Side-chain changes in a minibinder against biotin carboxyl carrier protein

The binder covers a surface with two parts: the target's N-terminal helix with the strands beside it, and a patch of valine, leucine and methionine side chains edged by acidic residues. The target is the biotin carboxyl carrier protein of acetyl-CoA carboxylase from Lactobacillaceae, and the binder is a three-helix protein of 93 residues.

Target sequence: MELKDIQNLMDQFEDSNVRELKIDDDNFHLYLSKNKKNNAVSVNKENTNPSTETTPAKTVSEKQTPPTENDAAIKAPIVGVVYLQAKPNQPPYVKVGDHIKAGDTVCVIEAMKMMTEVKSKIAGTVTAINVDNEDLVEVDQPLISVKED

Starting binder sequence: GFEMIRQQFIMFYQIMIRMAERYIEMAEENGMTELANLFRRLRRLAQRELRELQEATGLSDEEAARYYAEKFPRMRFLAFILKFLIKIFRRNQ

Computed backbone of the complex, before any changes:
Amino acid sequence: MELKDIQNLMDQFEDSNVRELKIDDDNFHLYLSKNKKNNAVSVNKENTNPSTETTPAKTVSEKQTPPTENDAAIKAPIVGVVYLQAKPNQPPYVKVGDHIKAGDTVCVIEAMKMMTEVKSKIAGTVTAINVDNEDLVEVDQPLISVKED
Amino acid sequence: GFEMIRQQFIMFYQIMIRMAERYIEMAEENGMTELANLFRRLRRLAQRELRELQEATGLSDEEAARYYAEKFPRMRFLAFILKFLIKIFRRNQ
Repeated sequence: MELKDIQNLMDQFEDSNVRELKIDDDNFHLYLSKNKKNNAVSVNKENTNPSTETTPAKTVSEKQTPPTENDAAIKAPIVGVVYLQAKPNQPPYVKVGDHIKAGDTVCVIEAMKMMTEVKSKIAGTVTAINVDNEDLVEVDQPLISVKED
Repeated sequence: GFEMIRQQFIMFYQIMIRMAERYIEMAEENGMTELANLFRRLRRLAQRELRELQEATGLSDEEAARYYAEKFPRMRFLAFILKFLIKIFRRNQ
């Protein structure tokens, strides 16, 4: 996606009549629907995009059978900017493959100069980091995927 | 309540605007004038959305539900653009 494509997207944003917008790039998935459509829940398999759907999915797709993986997600408790490390020159709190325990700090969210540690409520192995350092996140946005146990 | 949702949206846009202001400065310092202009446009769009949210008062519960349902995709769209512009900045730095 190039800079000119971004200008086109901003033009579409200013046209308030856009009802549905879908962007599907190799490393990026975005789907928007204005107030009319009940969208299927998109499972966020990549952490490089804000692909969390804005609409509660009405259509539950049950087409699928095995194998299922029940990854839990550690979600943002507040709106803010996420930091994956305690200090700029330190390694991240967690990385893919790390085992974490309930109560472990996995990242920090800054909102209006207040820092909130995000602690895991579960024990398990980190399977994905769904955000980049310094991303702006919304409430309940999945931050870290964990395979419990 | 919808007042909590309203305050969350307001805070989200305030943070977005501050991030855009930071990246405008950094892009200019790195000679990335076209990218800086895109961050400026993003800032202007976010400022407009913020003003509309701050002015949206006195809504019934039904009106508020429709209003925020319409505003949520817009908020996420601008956040997507911000994240992508930041990725471009980091790639060209």

All structures and effects on binding described here are computed, not measured. Each variant is made from and compared with the reference, the best design so far, which at first is the starting binder.

Variant 1. Phe84Glu is predicted to improve binding. In binder helix 3, Phe84 lies against target Met1 and Ile6. Glutamate keeps both contacts and adds a hydrogen bond to the Met1 backbone, suggesting that a polar tip suits the end of the target chain. Binder Arg41 and Arg76 also gain hydrogen bonds to the target backbone, though Arg76 loses its salt bridge to target Glu138. This variant becomes the reference.

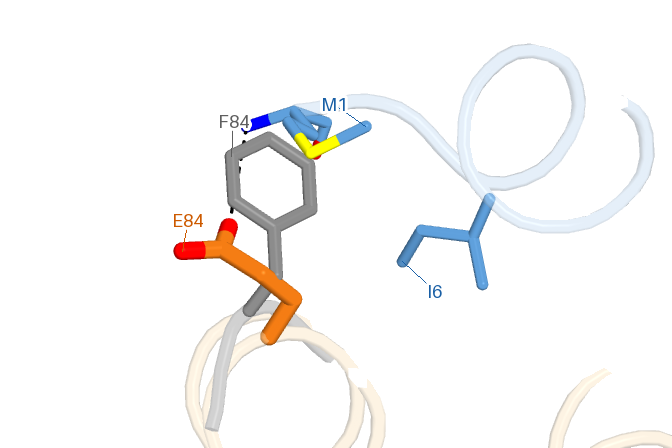
Phe84Glu beside target Met1 and Ile6, with the old side chain in gray, the new one in orange and target residues in blue. Only one of the repeated predictions is pictured each time, with dashes for its possible hydrogen bonds; only those that persist from model to model count as bonds in the text.

Variant 2. With Ile15Val + Arg48Asn + Arg74Lys, computed binding goes down. In helix 1, the shorter Val15 still reaches target Leu136 but loses Val79. In helix 2, Asn48 gives up a salt bridge to target Glu14, while Lys74 in helix 3 stays against target Phe13. Either loss could contribute, and the changes are dropped.

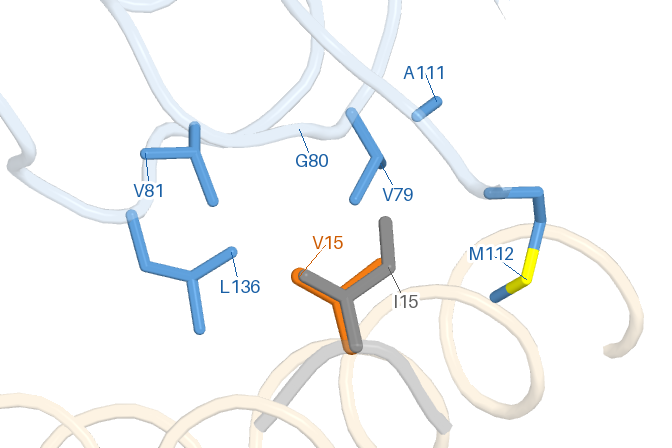
Ile15Val among target Val79, Val81, Ala111, Met112 and Leu136.

Variant 3. Ile88Val leaves predicted affinity about the same. Late in helix 3, isoleucine touches target Glu2 and Leu3, whereas valine touches only Leu3. The extra carbon and its contact with Glu2 appear dispensable. The reference stays as it is.

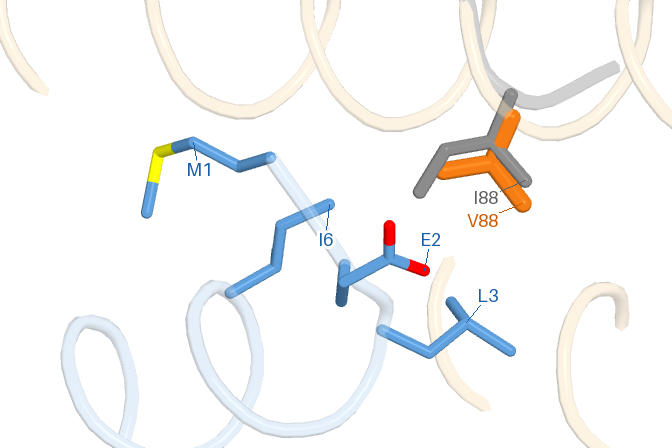
Ile88Val near target Met1, Glu2, Leu3 and Ile6.

Variant 4. Phe12Ser + Glu34Gln + Leu38Gln ranks far lower and is set aside. Phe12 in helix 1 covers target Val79, Leu136, Val137 and Glu138, but serine only grazes Val79. In helix 2, Gln34 largely lets go of target Leu3, while Gln38 keeps Leu3 and Gln7 and adds Met10. Losing the aromatic ring is the likeliest cause, although this variant cannot separate the three changes.

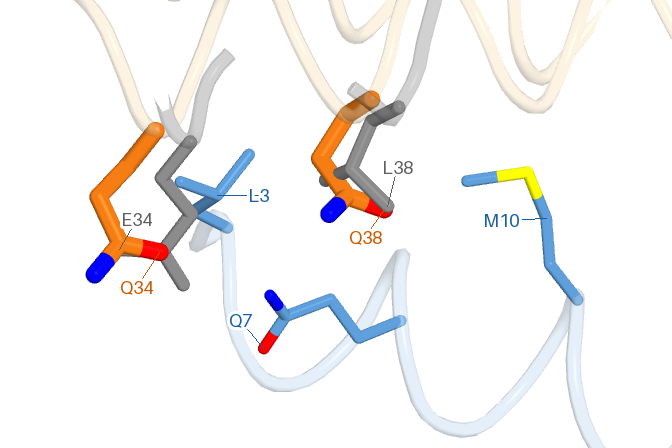
Leu38Gln and Glu34Gln with target Leu3, Gln7 and Met10.

Variant 5. Met19Tyr + Leu38Phe + Met75His is expected to be a weaker binder. Tyr19 keeps methionine's contact with target Val81, and Phe38 adds target Ile6 to Leu3 and Gln7. In helix 3, His75 forms a hydrogen bond to target Glu138, which Met75 scarcely reaches. Binder Phe12 loses target Val137, but the contacts mostly grow and do not explain the decline. None of the changes is kept.

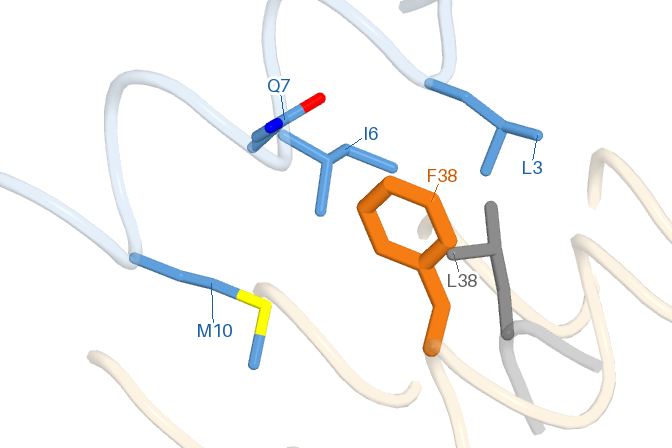
Leu38Phe beside target Leu3, Ile6, Gln7 and Met10.

Variant 6. Phe80Trp ranks about level with the reference. Phe80 in helix 3 rests on target Met1, Ile23 and Phe28. Tryptophan keeps Met1 and trades the two strand residues for Leu9, while binder Glu84 loses its hydrogen bond to target Met1. The larger ring seems to rearrange contacts without net benefit, so phenylalanine stays.

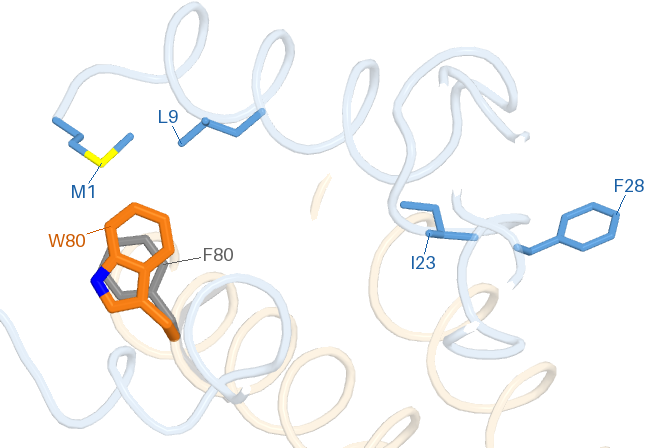
Phe80Trp with target Met1, Leu9, Ile23 and Phe28.

Variant 7. Predicted affinity decreases sharply with Gln8Ile. Gln8, in helix 1, lies against target Val139. With isoleucine there, the binder cannot be placed reliably on the target, so there are no new contacts to explain the result. A hydrophobic neighbour evidently does not guarantee that a hydrophobic replacement will help, and Gln8 is retained.

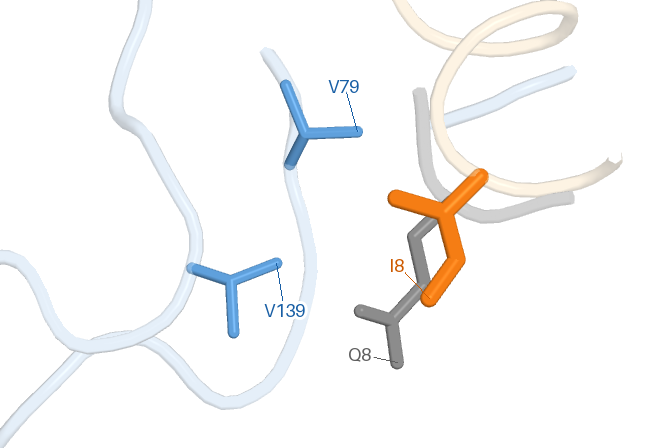
Gln8Ile with target Val79 and Val139.

Variant 8. Met16Tyr + Leu85Val + Arg91Pro is predicted to impair binding. Tyr16 still meets target Leu136, and Val85 still meets target Ile6. Pro91, however, loses arginine's hydrogen bond to the target Met1 backbone and its salt bridge to Glu2. Proline also lacks a backbone amide hydrogen and may unsettle the end of helix 3. It is a plausible cause, though not tested alone, and the reference is unchanged.

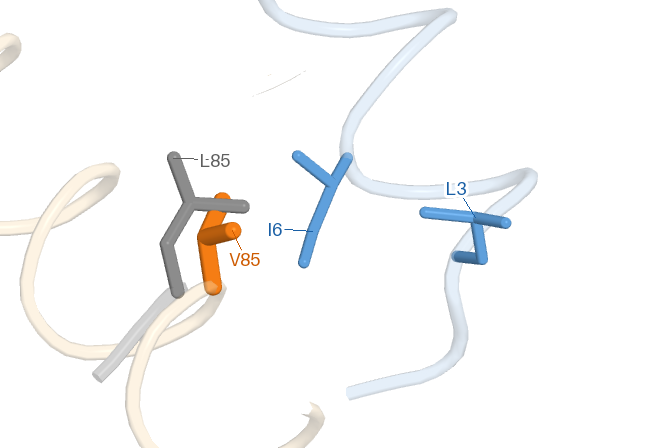
Leu85Val next to target Leu3 and Ile6.

Variant 9. With Phe12Asp alone, computed binding goes down steeply. The ring's contacts with target Val79 and Leu136 through Glu138 vanish, and aspartate merely brushes Met112. The binder shifts, and its Gln8, Ile15 and Met16 lose contacts too. A small acid probably fits poorly on a hydrophobic patch beside a glutamate. Together with variant 4, this suggests that Phe12, which is kept, anchors helix 1.

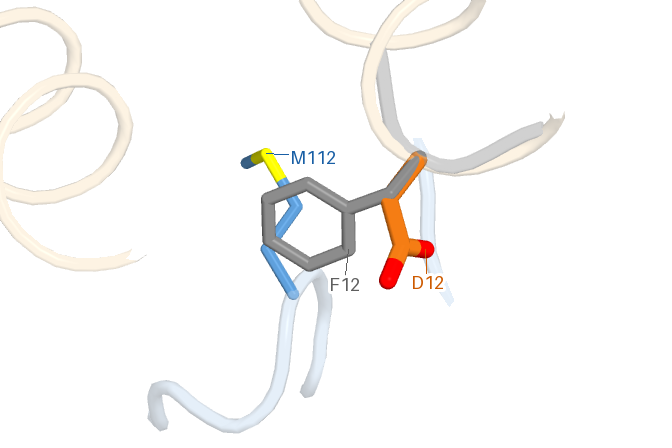
Phe12Asp near target Met112, with the old binder laid onto the new pose.

Variant 10. Glu55Asn + Ala79Asn + Ile88Val ranks far higher. In helix 3, Ala79 has no lasting target contact, whereas Asn79 forms a hydrogen bond to the backbone of target Leu136. Position 55 in helix 2 makes no stable contact before or after, and Val88 keeps target Leu3 but not Glu2. Binder Arg76 trades a backbone hydrogen bond for its earlier salt bridge to target Glu138. Since Ile88Val alone is neutral, Asn79 is the likeliest contributor, but its effect is not isolated. All three changes pass into the new reference.

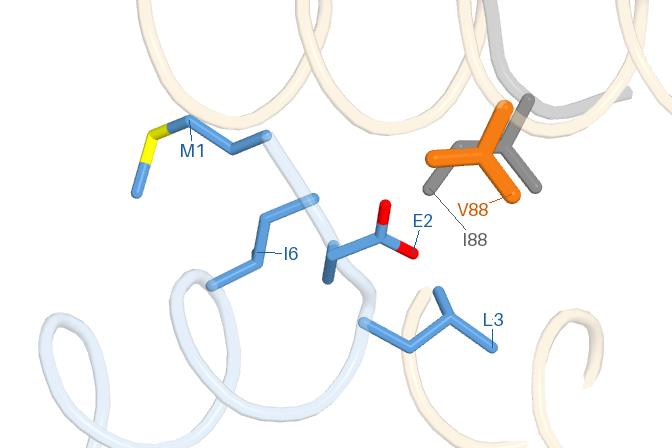
Ile88Val beside target Met1, Glu2, Leu3 and Ile6.

Variant 11. Asn79Asp is expected to be a much weaker binder. Aspartate has nearly the shape of asparagine, yet it loses the hydrogen bond to target Leu136 and hardly meets that residue. Unlike an amide, a carboxylate cannot donate a hydrogen bond, and its charge may also be unwelcome near target Asp135 and Glu138. Asn79 stays.

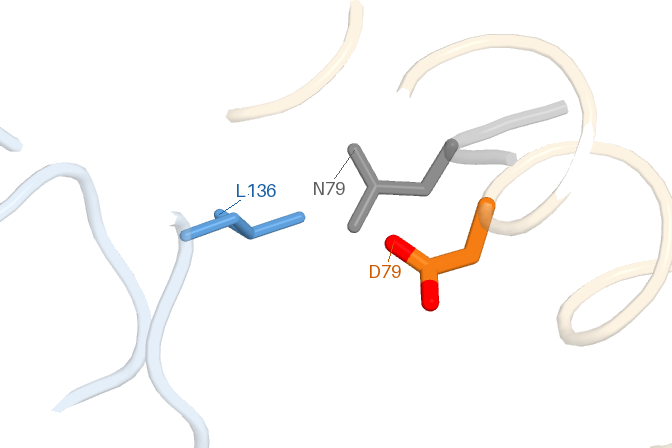
Asn79Asp next to target Leu136.

Variant 12. Arg90Tyr causes a large decrease in predicted affinity. Near the end of helix 3, Arg90 forms a salt bridge with target Glu134, which the neutral tyrosine only skims. Binder Tyr23 picks up a hydrogen bond to Glu134, apparently too little to replace the charge pair. The reference keeps its arginine.

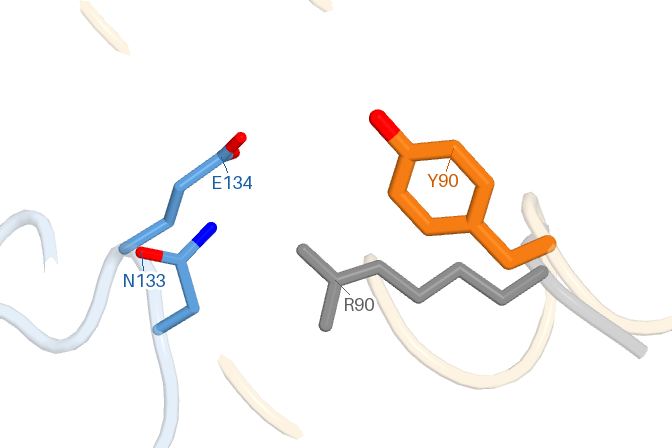
Arg90Tyr with target Asn133 and Glu134.

Variant 13. Met11Tyr + Phe77Ile + Lys83His is predicted to impair binding severely. Phe77 in helix 3 sits among target Leu9, Phe13, Leu21, Ile23 and Leu30, and the smaller isoleucine loses Leu9 and Ile23. In helix 1, Tyr11 exchanges target Val79 and Met112 for Ala111. His83 stays against target Asp135 and adds a hydrogen bond to it. Poorer packing on both hydrophobic surfaces may be responsible, and the set is discarded.

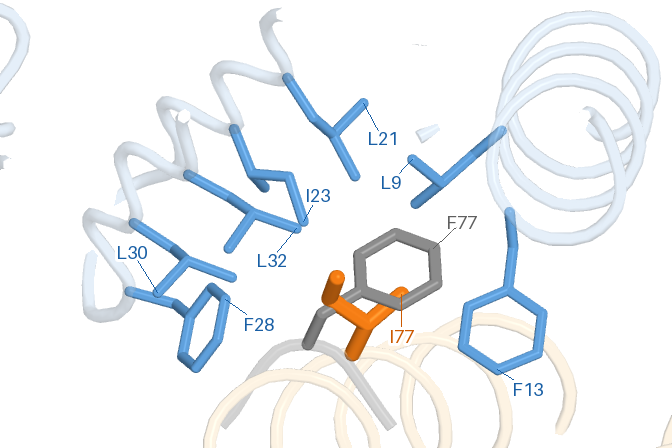
Phe77Ile among target Leu9, Phe13, Leu21, Ile23 and Leu30.

Variant 14. Computed binding holds about steady with Arg48Glu. In this reference, Arg48 is only in marginal contact with target Glu14, and glutamate finds no lasting partner. Tolerance of a reversed charge suggests that this helix 2 position now contributes little. The change is not carried forward.

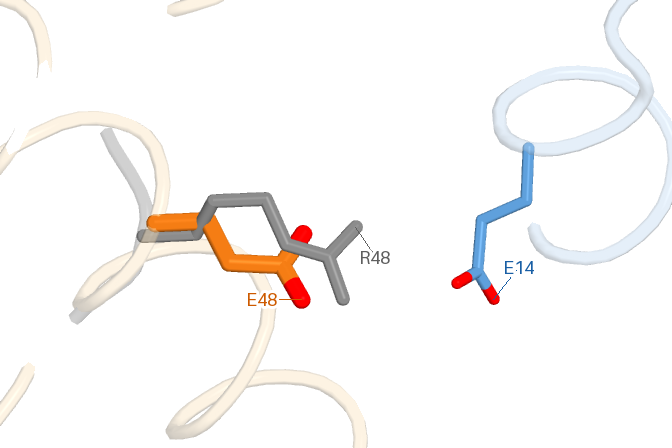
Arg48Glu near target Glu14.

Variant 15. Arg41Ser makes little difference to predicted affinity. Arg41 in helix 2 forms salt bridges with target Asp11 and Glu14 and a hydrogen bond to the Met10 backbone, while serine only grazes Met10. Binder Arg44 takes up a salt bridge to Glu14, which may compensate. Surface charge pairs also compete with water, so they can be worth less than they appear. The reference stands.

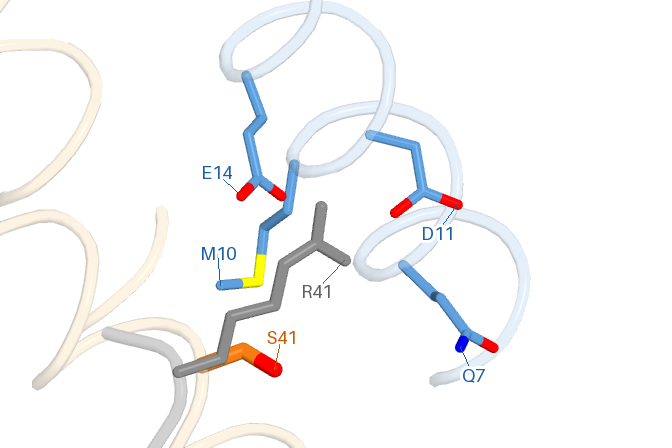
Arg41Ser with target Gln7, Met10, Asp11 and Glu14.

The best design overall is variant 10, which differs from the start by Glu55Asn + Ala79Asn + Phe84Glu + Ile88Val. It is expected to be a much stronger binder than the start, and its interface is predicted with confidence.

Final binder sequence: GFEMIRQQFIMFYQIMIRMAERYIEMAEENGMTELANLFRRLRRLAQRELRELQNATGLSDEEAARYYAEKFPRMRFLNFILKELIKVFRRNQ

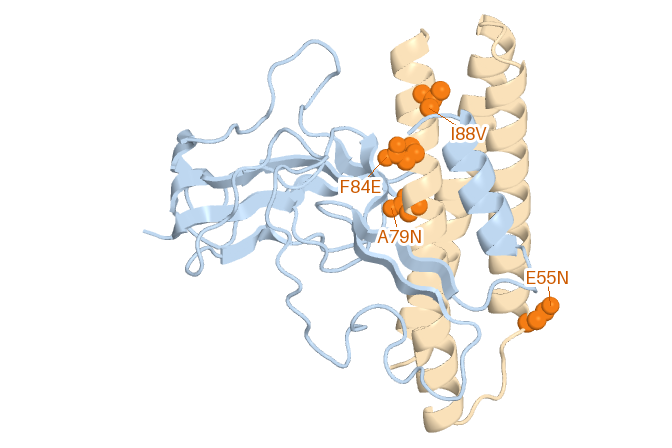
The whole final complex, with the target in pale blue, the binder in pale orange and the side chains that differ from the start as orange spheres.

The predictions favor a binder that covers both hydrophobic surfaces of this target. The clearest case is the aromatic ring of binder Phe12 over target Val79 and Leu136, flanked by binder Met11, Ile15 and Met16. Binder Phe77 fills the site around target Phe13, although its only replacement comes with other changes, and either phenylalanine or tryptophan serves at binder position 80.

Around this packing, the predictions favor particular polar side chains on the binder: glutamine at 8, a neutral amide at 79 for the backbone of target Leu136, glutamate at 84 by the target's N-terminus, and arginine at 90 opposite target Glu134. Binder positions 41, 48 and 88 tolerate the single changes tried. The changes to avoid are a small polar or acidic residue at 12, isoleucine at 8, aspartate at 79 and a neutral ring in place of the positive charge at 90.